The target is a DUF1934 domain-containing protein from an unclassified Lactobacillus. The site on it spans several strands and nearby loops, mixing aromatic and aliphatic side chains with polar and charged ones.

Target sequence: MTKITYLAREIINNKVNNTVNFTTDATISREKQSFTIVYQEKLLEKATCRIFYNGTDFITINRITDDKISNYFKIQKGKLIDINYFTLYGESKLSIFGKEIIMNRLKDGSNVLKFTYDIYQGQQLLNTHKIYLQIKE

Starting design, a 63-residue helical minibinder: MIEKILKNLRRYEKAGKTHENKIQVQFLGKKLSKEELKEMYKNSEGLSEETKKVLKKAIKEKS

The binder's second helix lies across target Y85, T87, Y89, L94 and L126, while its first helix meets target N18 and L44. All the structures and outcomes that follow come from computation, and none has been checked by experiment.

## Round 1: L28I

L28I leaves predicted affinity about the same. Leucine at this second-helix position rests against target Y89, and isoleucine, equally large and nonpolar, does likewise. The starting design remains the running best.

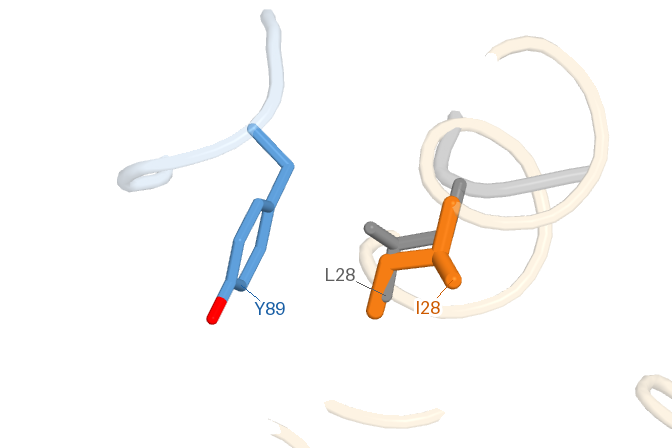
L28I is shown with the old side chain in gray, the new one in orange and target Y89 in blue. Only one of the repeated predictions is pictured each time, with dashes for its possible hydrogen bonds; a bond that most other predictions lack is treated as absent in the text.

## Round 2: H19E

H19E is predicted to weaken binding and is dropped. In the second helix, the histidine nestles against target I119, L126 and N127 and hydrogen-bonds to N127. With glutamate, the binder cannot be placed reliably, possibly because a negative charge is costly to bury beside nonpolar side chains.

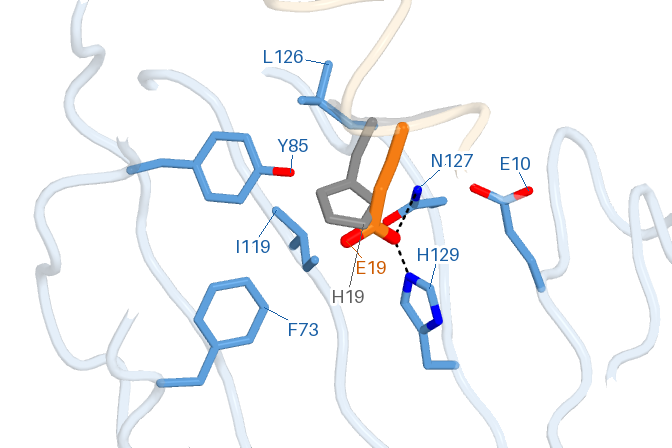
H19E is seen among target residues including Y85, I119, L126 and N127.

## Round 3: F27P

The F27P variant is predicted to bind more weakly, so F27 stays. Its ring extends from the second helix over target Y89, G90, E91 and S92, whereas the variant has no dependable binding geometry. Proline removes that broad surface and tends to disrupt helices, and either effect could be responsible.

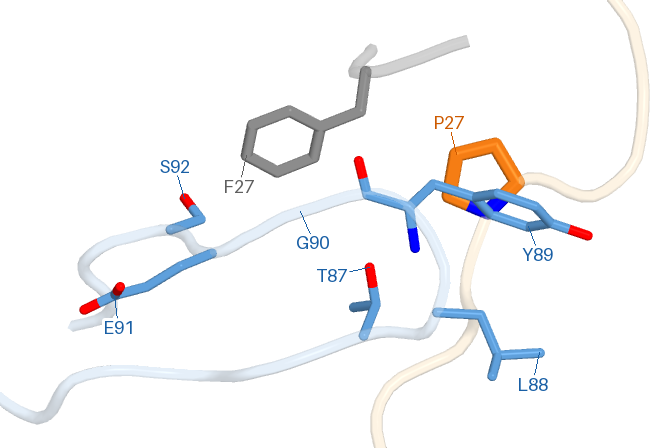
F27P is overlaid on the earlier design's pose, beside target T87 through S92.

## Round 4: L28D

Predicted affinity is lower with L28D, which is discarded. The model no longer settles on a clear arrangement of the complex. Short, charged aspartate is probably a poor substitute for leucine against the ring of target Y89.

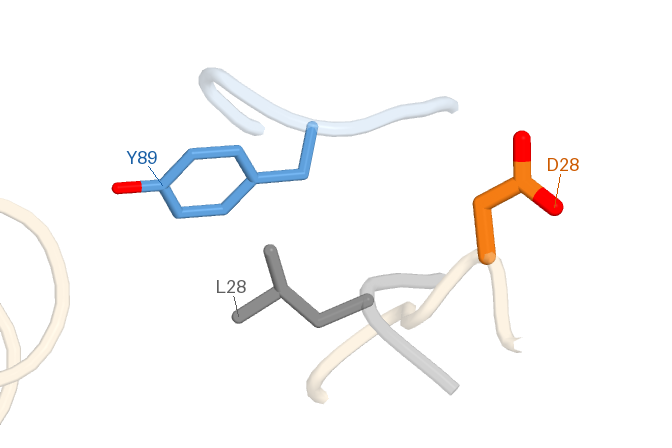
L28D is superimposed on the earlier design's pose, next to target Y89.

## Round 5: I23F

I23F is predicted to be harmless but brings no clear gain, and I23 stays. This second-helix isoleucine touches target Y85, L94 and L126. Phenylalanine keeps those partners and also reaches target S92 and Q121, while hydrogen bonds elsewhere are both gained and lost. The patch appears to have room for a larger nonpolar group.

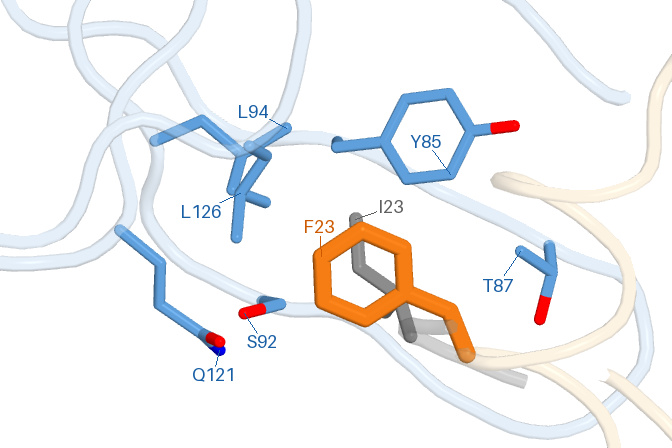
I23F is shown with target Y85, T87, S92, L94, Q121 and L126.

## Round 6: K17Y

K17Y is predicted to strengthen binding greatly, and the variant becomes the running best. Lysine, in the loop between the first two helices, lies against target L44. Tyrosine preserves that contact, leans on target R63 and hydrogen-bonds to target E41. Elsewhere, binder E20 gains a salt bridge to target R63, and binder K31 settles against target Y89. A rigid ring with a polar tip plausibly suits this partly nonpolar, partly charged spot, and removing a positive charge near R63 may also help.

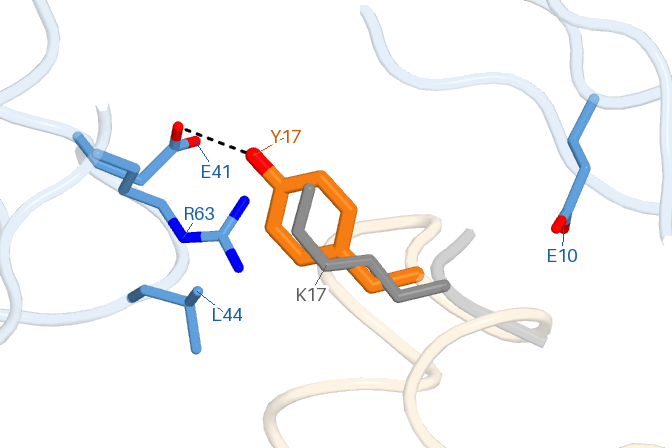
K17Y appears with target E10, E41, L44 and R63.

## Round 7: Q24K

With Q24K, the design is predicted to bind more tightly, so this replacement is carried forward alongside K17Y. Both glutamine and lysine reach from the second helix to target T87 and Y89. Nearby, binder H19 switches its hydrogen bond from target N127 to Y85, among other shifts. The contacts offer no clear explanation, though a positive charge may suit a site bearing several glutamates.

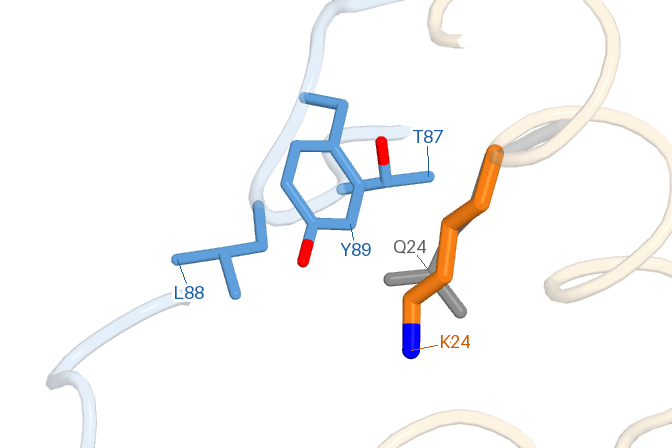
Q24K is shown beside target T87, L88 and Y89.

## Round 8: L28Y

L28Y is predicted to be harmful, leaving K17Y+Q24K as the running best. Tyrosine retains leucine's contact with target Y89 and even adds a hydrogen bond to it. However, binder I23 and K24 lose their packing against target T87, as does binder Y17 against target E41. The bulky ring may nudge the rest of the interface out of place.

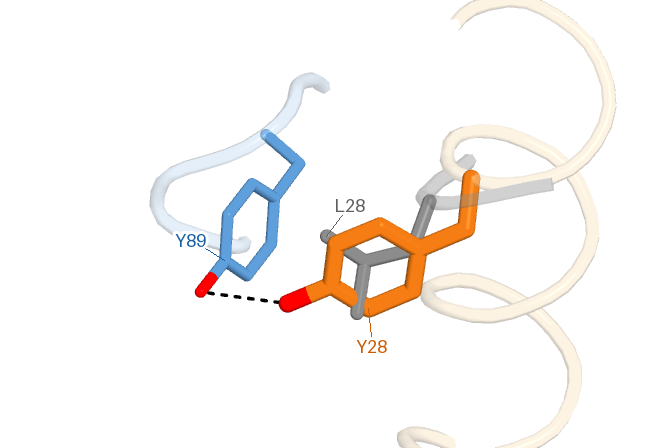
L28Y is drawn next to target Y89.

## Round 9: E13L

Predicted affinity is far lower with E13L, and it is not kept. In the first helix, E13 hydrogen-bonds to target N18 through its backbone, while the variant yields no trustworthy placement. Leucine could offer the same backbone bond, so that contact does not explain the loss.

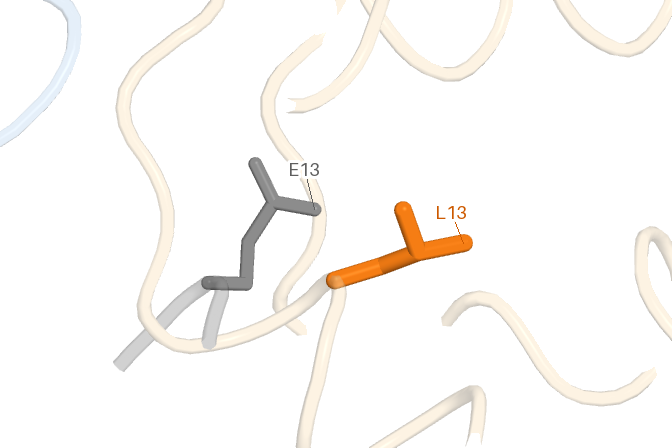
E13L is laid onto the earlier design's pose, with no target residue near enough to draw.

## Round 10: G16R

G16R is predicted to weaken binding, so glycine stays. This loop residue only grazes target E10, N18, V20 and H129. Arginine makes a backbone hydrogen bond to N18, but binder E13 loses its own. Despite gains elsewhere, binder A15 and Y17 also lose packing against target L43 and E41, respectively. The turn may depend on glycine's small size and flexibility.

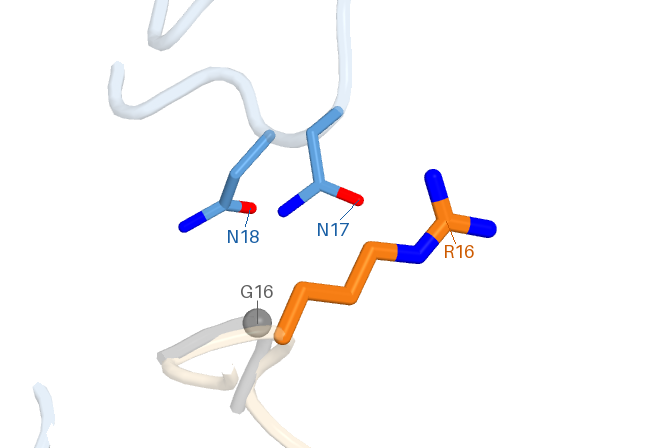
G16R is shown near target N17 and N18, with the old binder laid onto the new pose.

## Round 11: L28F

The L28F variant is predicted to bind more weakly and is set aside. Like leucine, phenylalanine touches target Y89. Hydrogen bonds appear elsewhere, but binder E20 loses its salt bridge to target R63, and binder A15 and Y17 lose some packing. Taken with L28Y, this suggests that the aromatic ring, with or without a hydroxyl, fits poorly here.

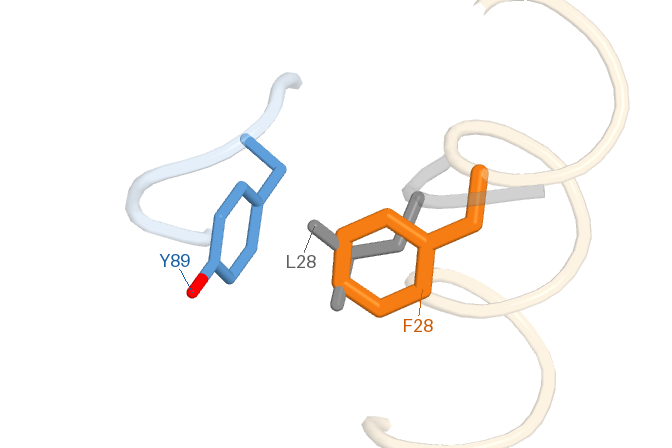
L28F appears alongside target Y89.

## Round 12: K31P

K31P is predicted to be harmful, and the running best is unchanged. Lysine, late in the second helix, only brushes target Y89 in this design, and proline makes no lasting contact with the target. With so little contact to lose, the cost may come from proline distorting the helix.

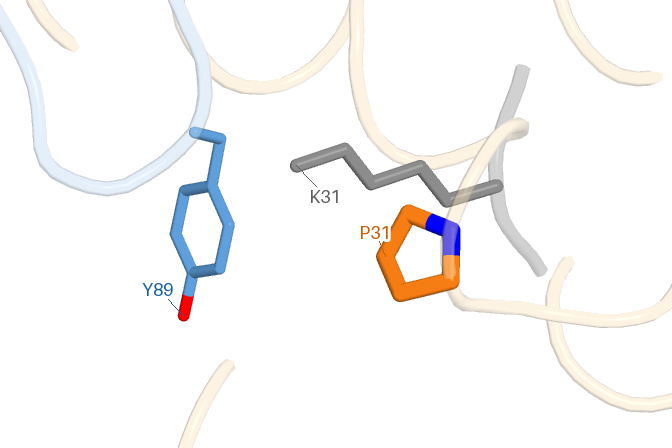
K31P is pictured with target Y89.

## Round 13: I23Q

I23Q is predicted to weaken binding sharply and is rejected. In the running best, isoleucine sits against target Y85, T87, S92 and L94. Glutamine trades that packing for hydrogen bonds to target S92 and Q121, and binder H19 and K22 lose contacts with target L126. The new polar bonds apparently cannot make up for the lost nonpolar fit.

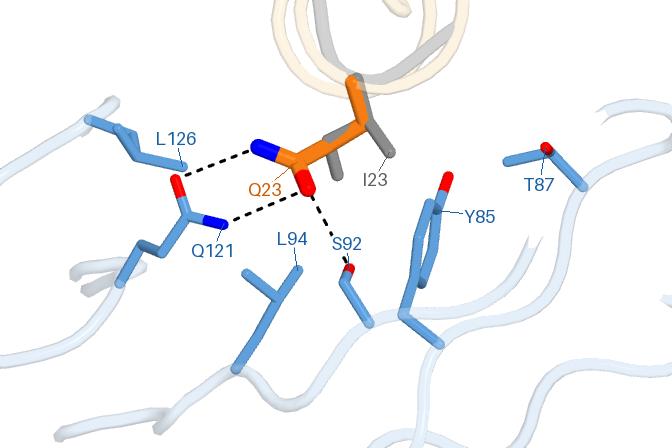
I23Q is seen among target Y85, T87, S92, L94, Q121 and L126.

## Round 14: I23L

With I23L, predicted affinity is essentially unchanged, so isoleucine is retained. Leucine still meets target Y85 and L94, and touches target L126 in place of T87 and S92. Since leucine and phenylalanine are tolerated and glutamine is not, nonpolar character seems to matter more here than exact shape.

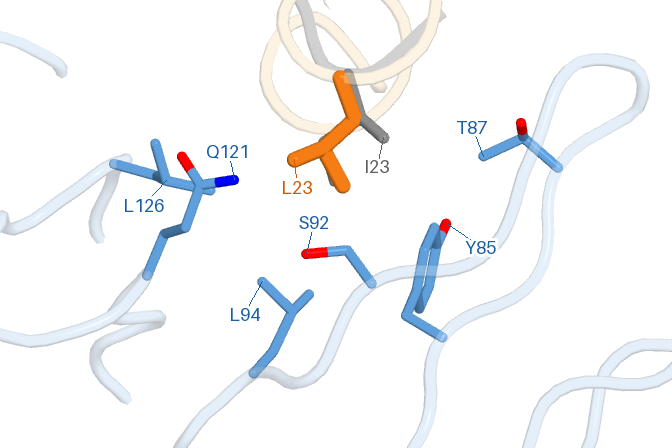
I23L is drawn with target Y85, T87, S92, L94, Q121 and L126.

## Round 15: K24E

The K24E variant is predicted to bind far more weakly, and K24 stays. Lysine lies along target T87 and Y89, but with glutamate the binder's position becomes uncertain. The predictions thus favor positive over neutral over negative at this position. That order suggests an electrostatic effect, although K24 shows no salt bridge to the target.

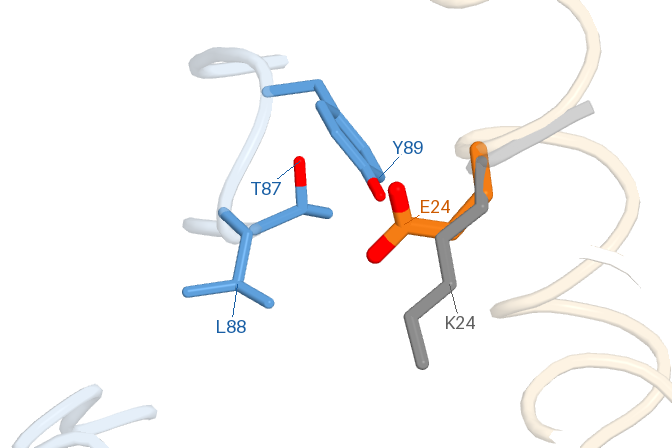
K24E appears beside target T87, L88 and Y89.

## Round 16: K22M

Predicted affinity is higher with K22M, which joins the running best. This second-helix lysine hydrogen-bonds to the backbone of target L126, whereas methionine packs against that leucine, plausibly a better match for its nonpolar side chain. Binder Y12 and H19 gain hydrogen bonds to target E45 and N127, respectively. The gain comes even though binder Y17 loses contact with target E41 and binder E20 loses its salt bridge to target R63.

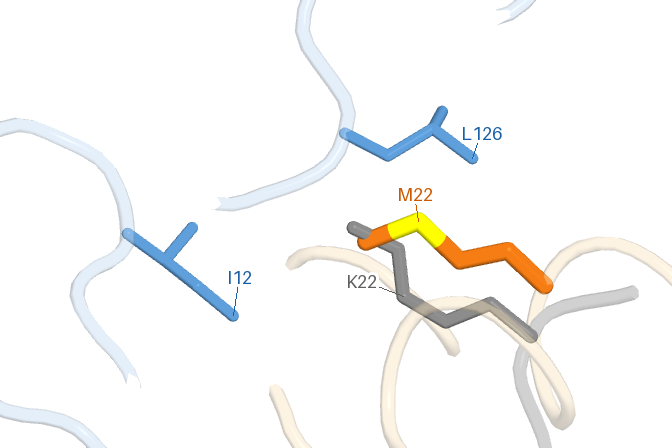
K22M is shown with target I12 and L126.

## The final design

The best design overall is K17Y+K22M+Q24K. It is predicted to bind far more tightly than the starting design, and its interface is modelled with confidence.

Final sequence: MIEKILKNLRRYEKAGYTHENMIKVQFLGKKLSKEELKEMYKNSEGLSEETKKVLKKAIKEKS

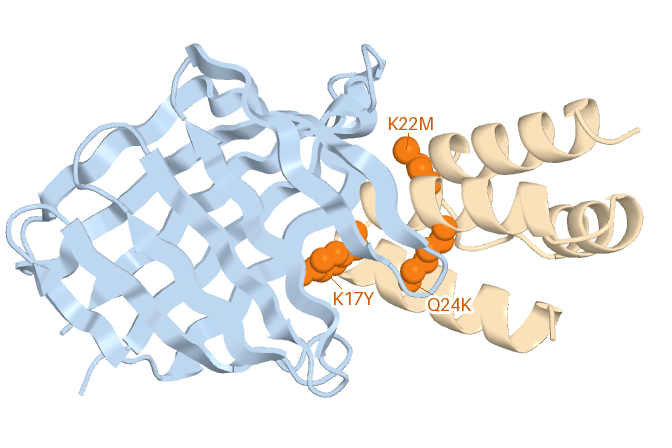
The whole final complex shows the target in pale blue, the binder in pale orange and the side chains of K17Y+K22M+Q24K as orange spheres.

## What this target wants from a binder

The predictions favor an interface carried by the binder's second helix. They prefer histidine to glutamate at 19, against target I119, L126 and N127, and methionine to lysine at 22, against target L126. Position 23 calls for a nonpolar side chain over target Y85 and L94. Around target Y89, the favored binder residues are lysine at 24, phenylalanine at 27 and leucine or isoleucine at 28.

Ahead of that helix, the largest predicted gain comes from tyrosine at 17, against target L44 and R63, and binder E13 and G16 are worth preserving.

The predictions argue against acidic residues at binder positions 19, 24 and 28, proline at 27 or 31, aromatic rings at 28 and glutamine at 23. In these models, a new hydrogen bond that comes at the expense of existing packing tends to be a poor trade.